# Substitutions in a minibinder against an Acidiphilium DUF1842 protein

A tryptophan, with its broad indole ring, is the most distinctive residue of this site on the DUF1842 domain-containing protein from Acidiphilium. The surface around it consists mostly of strands, and the binder is a 93-residue miniprotein. All structures and binding effects described here are computed predictions, not experimental measurements.

Target sequence: MPAVWQRATMKDPIGFLASRAGRYSGPGVAHDTRAFTGVLIIDPPLNPANLSYRFTATATDGELLHTEIACLGRNQGDEIEIVHISNNIPGLQHFQLAQSADHDLVLHHGNLADPQSFREIVHLAFSSETTARLSYDWARPGEAIVPQSWVELVKDSP

Starting binder: MDEKVKKILEEVIELLDDPENEKEILLFDVADPNKPKIIKTEEELEEVKKLIRLFIEKGGRIKIIIEGNEIRVALLLETEEGKKLLWIKIKKN

The two are predicted to dock like this:
Amino acid sequence: MPAVWQRATMKDPIGFLASRAGRYSGPGVAHDTRAFTGVLIIDPPLNPANLSYRFTATATDGELLHTEIACLGRNQGDEIEIVHISNNIPGLQHFQLAQSADHDLVLHHGNLADPQSFREIVHLAFSSETTARLSYDWARPGEAIVPQSWVELVKDSP
Amino acid sequence: MDEKVKKILEEVIELLDDPENEKEILLFDVADPNKPKIIKTEEELEEVKKLIRLFIEKGGRIKIIIEGNEIRVALLLETEEGKKLLWIKIKKN
Repeated sequence: MPAVWQRATMKDPIGFLASRAGRYSGPGVAHDTRAFTGVLIIDPPLNPANLSYRFTATATDGELLHTEIACLGRNQGDEIEIVHISNNIPGLQHFQLAQSADHDLVLHHGNLADPQSFREIVHLAFSSETTARLSYDWARPGEAIVPQSWVELVKDSP
Repeated sequence: MDEKVKKILEEVIELLDDPENEKEILLFDVADPNKPKIIKTEEELEEVKKLIRLFIEKGGRIKIIIEGNEIRVALLLETEEGKKLLWIKIKKN
């Protein structure tokens, strides 16, 4: 299938993620520099409007560092709603999809304009149909947003 | 490359040569993350130093934490054999 990604705005983020459904794995680095193996599972869509993915980071000694489930849906008003749950933060975390390039999704949580708030940006970037990077940039109150953790991912063979 | 980062990496190379320092070094192939190579021999250590010098020359993603006598460094490198992640922990004694 040819890529349709030049400078155009991504029209269908949920459809794009659906086209990347599958299991990806690779090594990553946590915010405290611990090495981990990451596993990203992009689930087949429930329908054309609703999709989920899961990410798990496991340290080399077997300790679970992070696991999260992201749900993405297009509501009746044709707006995209994004919610994460994780083992590290209680409650539902609401994200917004920022405008991004053809093969990259950028999600943000918090008030990016308020430097006294917690702010987080999640990047899911595909460099090919089978390779991706998932990265987390965040800032505590009073700090600048900086890269904190990332994982380099390769899709498992079918 | 940031000059401060370069100086830290050059110091890491020197610290790797000191047998009194405790070292833990893992080398991951991104395509096979569950089988990191644990670096134990002098020959393997020379390869690690070569990879650090390559990173200084080519750049890439890096994370550094320095706490007391412990330095932790993770380097993401593009090599001819593919993407590698080099993870290093040194405790000075």

Each trial makes one substitution in the baseline, meaning the best binder so far.

## Trial 1: Phe28→Leu

What happens to affinity when Phe28→Leu is introduced into the binder's first strand? Predicted affinity falls, so Phe28 stays. Leucine is hydrophobic but lacks the aromatic ring. Neither version can be placed reliably on the target, so no contacts explain the loss.

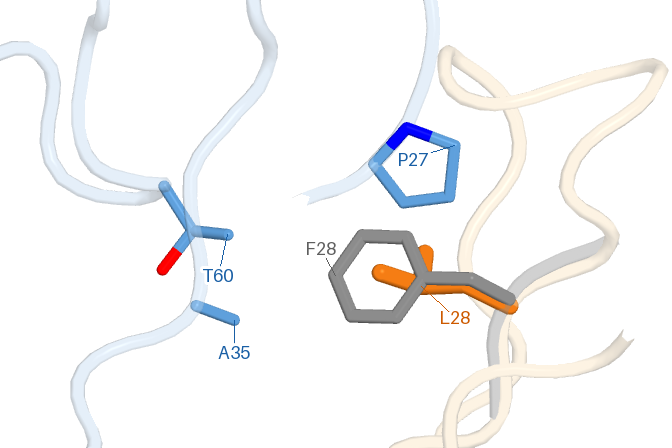
Phe28→Leu, with the old side chain in gray, the new one in orange, and target Pro27, Ala35 and Thr60 in blue. Dashes in these pictures mark polar contacts in a single prediction; the text counts only contacts that most of the models share.

## Trial 2: Lys83→Phe

Following Lys83→Phe, how does the binder compare with the baseline? It is predicted to bind worse, and Lys83 is kept. The fourth strand trades a positive charge for an aromatic ring, but with the binding geometry uncertain before and after, the cause remains open.

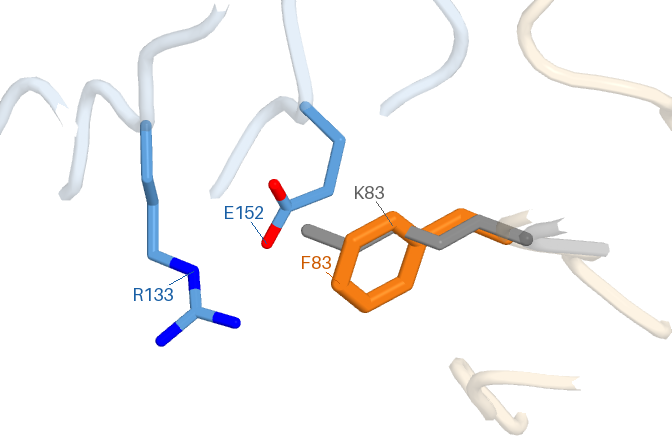
Lys83→Phe, shown with target Arg133 and Glu152.

## Trial 3: Arg61→Thr

How would you characterise the effect of Arg61→Thr? It is neutral: modelled binding is about the same. A short, uncharged side chain in this binder loop still yields no dependable placement on the target, and the starting design remains the baseline.

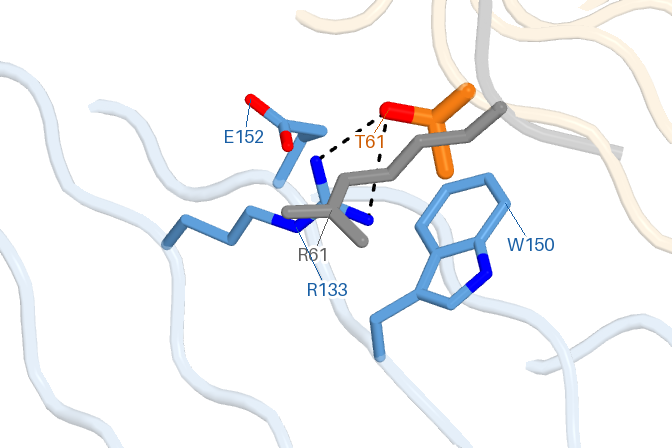
Arg61→Thr, shown with target Arg133, Trp150 and Glu152.

## Trial 4: Arg72→Tyr

What does Arg72→Tyr do to binding? It greatly enhances predicted binding. The binder now takes a well-defined position, with Tyr72 of its third strand resting against target Thr33. A flat ring plausibly offers the threonine's methyl group a firmer surface than a flexible, charged arginine does. Tyr72 joins the baseline.

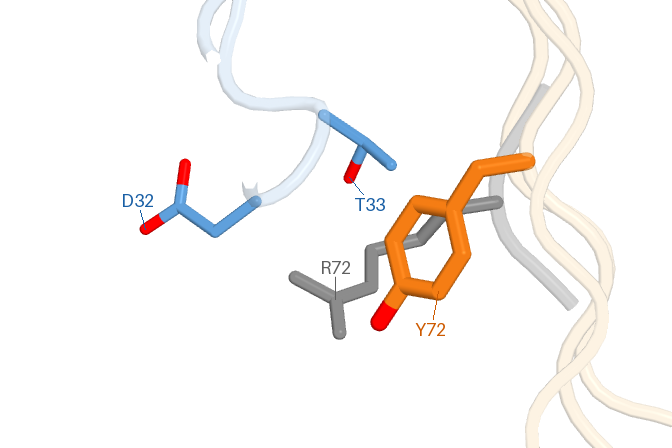
Arg72→Tyr, shown with target Asp32 and Thr33.

## Trial 5: Arg61→Gln

Does Arg61→Gln sacrifice binding strength? Yes, predicted strength drops. In the baseline, binder Arg61 lies against target Arg133 and Trp150, despite the like charges of the arginines. Glutamine removes that repulsion and hydrogen-bonds to Arg133, but loses touch with Trp150. The new bond apparently cannot replace what arginine provides, and Arg61 stays.

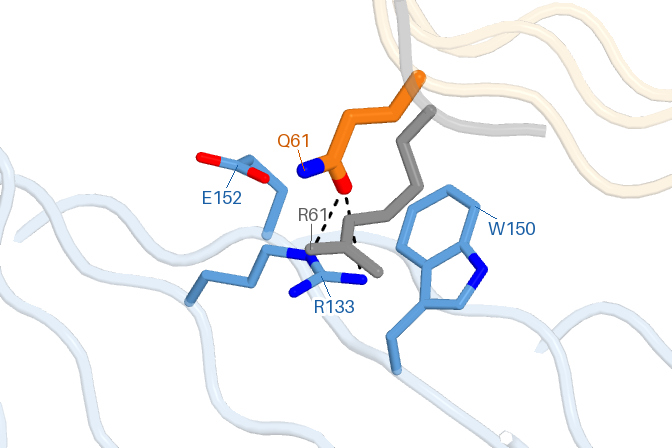
Arg61→Gln, shown with target Arg133, Trp150 and Glu152.

## Trial 6: Lys63→Glu

Does Lys63→Glu tighten or loosen the modelled complex? It loosens it severely. Binder Lys63, on the second strand, contacts target Val29 and His31 and hydrogen-bonds to the backbone of Gln148. With glutamate, the binder has no clear placement. A likely reason is that this shorter, negative side chain cannot donate a hydrogen bond to a backbone carbonyl. Lys63 is retained.

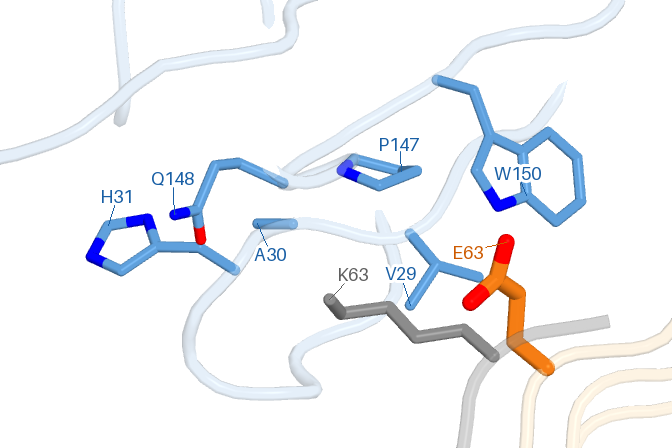
Lys63→Glu, with target residues including Val29, His31 and Gln148.

## Trial 7: Val30→Ser

What happens to affinity when Val30→Ser is introduced? Predicted affinity falls sharply. Val30, in a binder loop, nestles against target Pro27 and Glu152, whereas the serine version has no reliable binding arrangement. Small, polar serine probably covers the proline ring poorly. The baseline keeps valine.

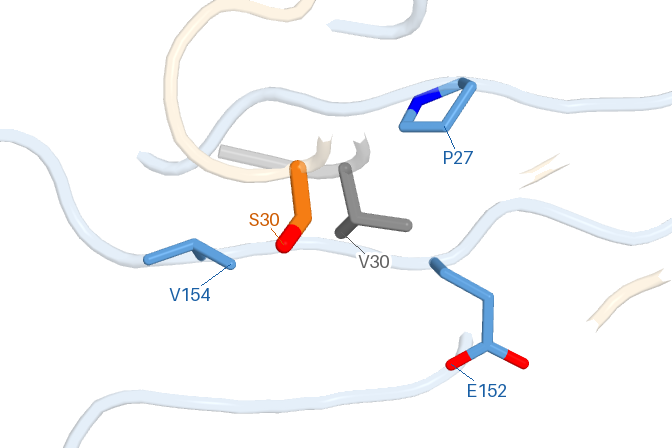
Val30→Ser, shown with target Pro27, Glu152 and Val154.

## Trial 8: Arg61→Ile

Following Arg61→Ile, how does the binder compare with the baseline? It is expected to bind worse. Isoleucine touches target Arg133 and Trp150, as arginine does, and removes the like charge, so the contacts alone do not explain the decline. Arginine's length and flexibility may fit this spot better, and it stays.

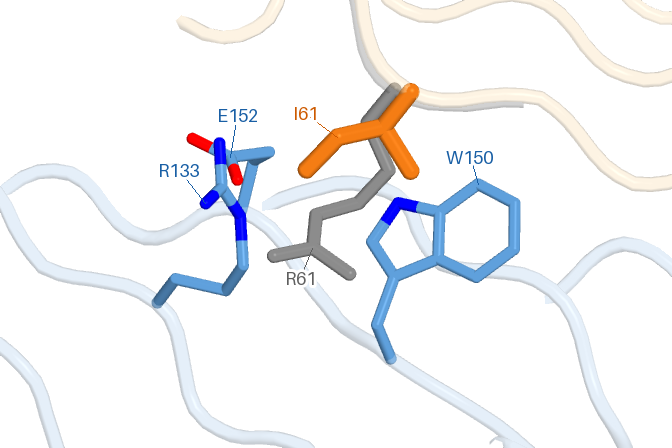
Arg61→Ile, shown with target Arg133, Trp150 and Glu152.

## Trial 9: Lys63→Gln

How would you characterise the effect of Lys63→Gln? It is unfavourable: computed binding suffers. Glutamine still meets target Val29 and makes a hydrogen bond to Trp150, but gives up His31 and the Gln148 backbone bond. Together with the larger loss from glutamate, this suggests that lysine's reach and positive tip both matter. Lys63 remains.

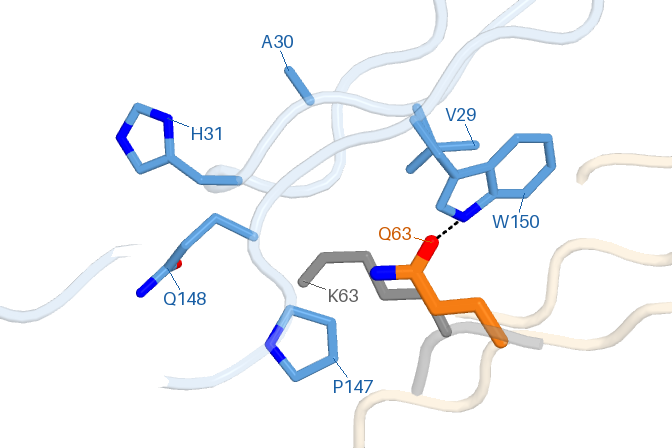
Lys63→Gln, with target residues including Val29, His31, Gln148 and Trp150.

## Trial 10: Arg61→Trp

What does Arg61→Trp do to binding? It badly impairs predicted binding. The baseline's fit against target Arg133 and Trp150 gives way to an uncertain complex. A rigid indole may be too bulky for the space that arginine occupies, and the substitution is dropped.

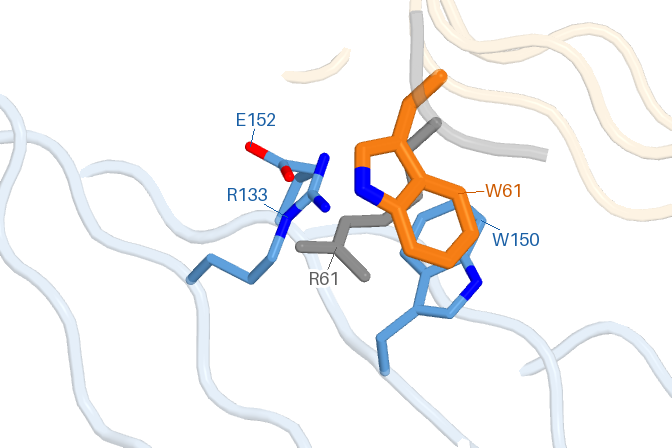
Arg61→Trp, shown with target Arg133, Trp150 and Glu152.

## Trial 11: Leu26→Phe

Does Leu26→Phe sacrifice binding strength? Yes, modelled binding weakens. Leu26, on the binder's first strand, only grazes target Thr60. Phenylalanine makes fuller contact there, and binder Pro33 gains a backbone hydrogen bond to target Thr37. These gains leave the loss unexplained, a reminder that more contact need not mean a better design. Leu26 stays.

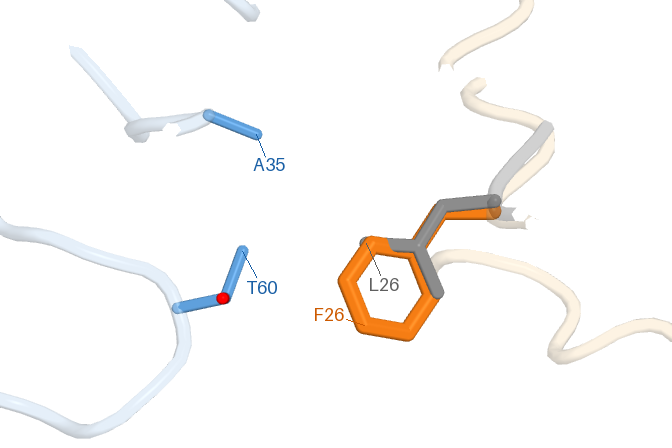
Leu26→Phe, shown with target Ala35 and Thr60.

## Trial 12: Leu26→Gly

Does Leu26→Gly tighten or loosen the modelled complex? It loosens it greatly, leaving no well-defined placement. Leucine's light touch on target Thr60 seems too small to account for this. Since phenylalanine also fares worse, leucine may be the size that best supports the binder's own strand, which flexible glycine could destabilise. The baseline is unchanged.

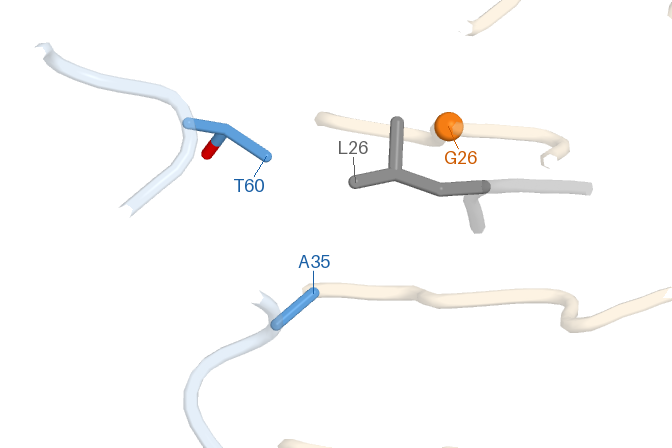
Leu26→Gly, shown with target Ala35 and Thr60.

## Trial 13: Ile65→Lys

What happens to affinity when Ile65→Lys is introduced into the binder's second strand? Predicted affinity rises substantially. Isoleucine contacts only target Thr33. Lysine keeps that contact, lies along Asp32 and hydrogen-bonds to its backbone. Elsewhere, binder Lys63 now reaches target Thr33, while binder Lys83 comes close to the like charge of target Arg133. A long, positive hydrogen-bond donor probably suits this acidic target loop, and Lys65 is carried forward.

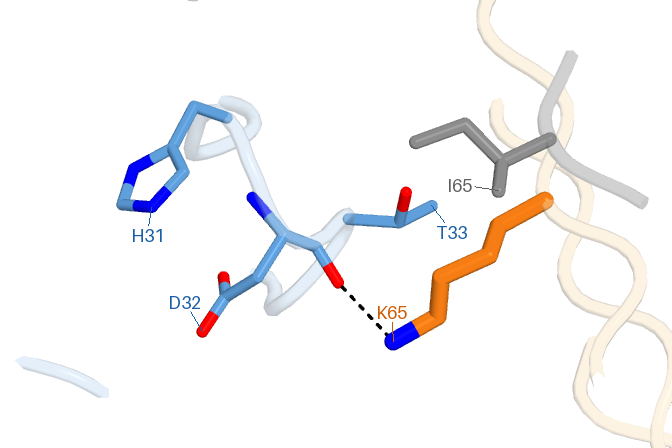
Ile65→Lys, shown with target His31, Asp32 and Thr33.

## Trial 14: Ile62→Gln

Following Ile62→Gln, how does the binder compare with the baseline? It is predicted to bind better. Both residues at this second-strand position merely brush target Trp150, so direct contacts do not reveal why. An indirect effect on the binder's shape is possible. Gln62 enters the baseline.

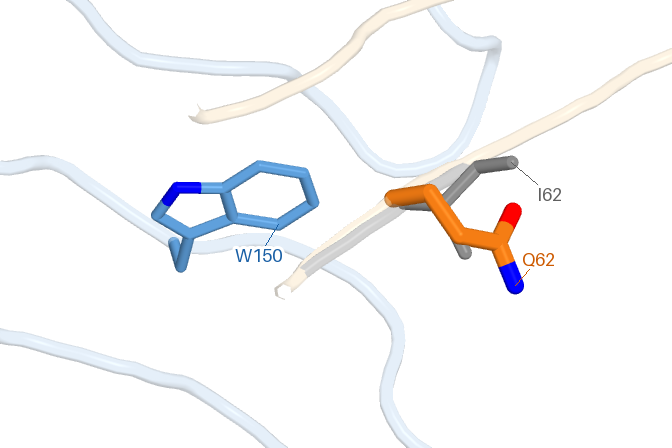
Ile62→Gln, shown with target Trp150.

## Trial 15: Leu76→Met

How would you characterise the effect of Leu76→Met? It is neutral: computed binding is essentially unaltered. On the binder's third strand, methionine keeps leucine's contact with target Glu152 and adds Trp150. Meanwhile, binder Lys65 no longer rests against target Asp32, and binder Lys83 is no longer close to target Arg133. These changes may offset each other, and Leu76 stays.

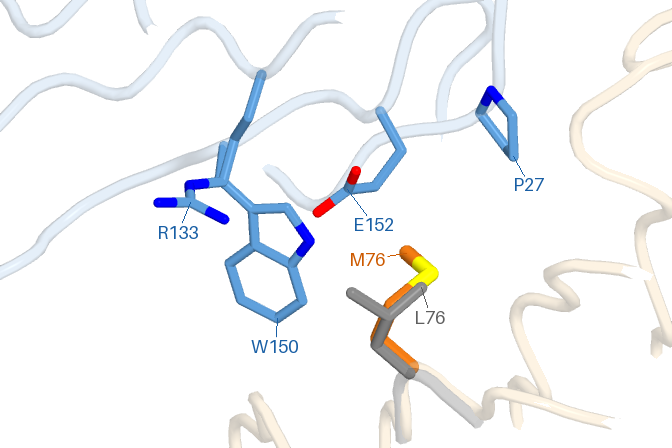
Leu76→Met, shown with target Pro27, Arg133, Trp150 and Glu152.

## The design with Arg72→Tyr + Ile65→Lys + Ile62→Gln

The best design overall combines these three substitutions. It is predicted to bind far better than the start, through a confidently modelled interface.

Final binder: MDEKVKKILEEVIELLDDPENEKEILLFDVADPNKPKIIKTEEELEEVKKLIRLFIEKGGRQKIKIEGNEIYVALLLETEEGKKLLWIKIKKN

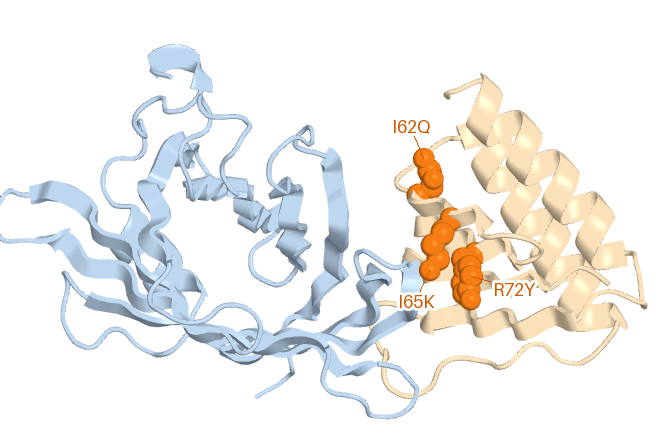
The whole final complex, with the target pale blue, the binder pale orange, and the side chains that differ from the start as orange spheres.

## What this target wants from a binder

Along the target's Val29 to Thr33 stretch, the predictions favour an aromatic ring at binder position 72, against Thr33, and lysines at 63 and 65, which reach the backbones of target Gln148 and Asp32 respectively. They also favour a nonpolar Val30 over target Pro27, and Arg61 against target Trp150 despite nearby Arg133. Binder Gln62 and Leu26 are preferred even though they hardly meet the target.

In the final model, binder Phe28 covers target Pro27, Ala35 and Thr60, and binder Lys83 forms a salt bridge with target Glu152, although both were tested only before the binder had a clear placement. Binder Leu76 tolerates methionine, while Pro33, Ala74, Leu85 and Trp87 supply untested, largely nonpolar contacts.

The predictions disfavour glutamate or glutamine at binder position 63, serine at 30, and either glycine or phenylalanine at 26. At 61, they argue against trading arginine for glutamine, isoleucine or especially tryptophan just to relieve a like charge.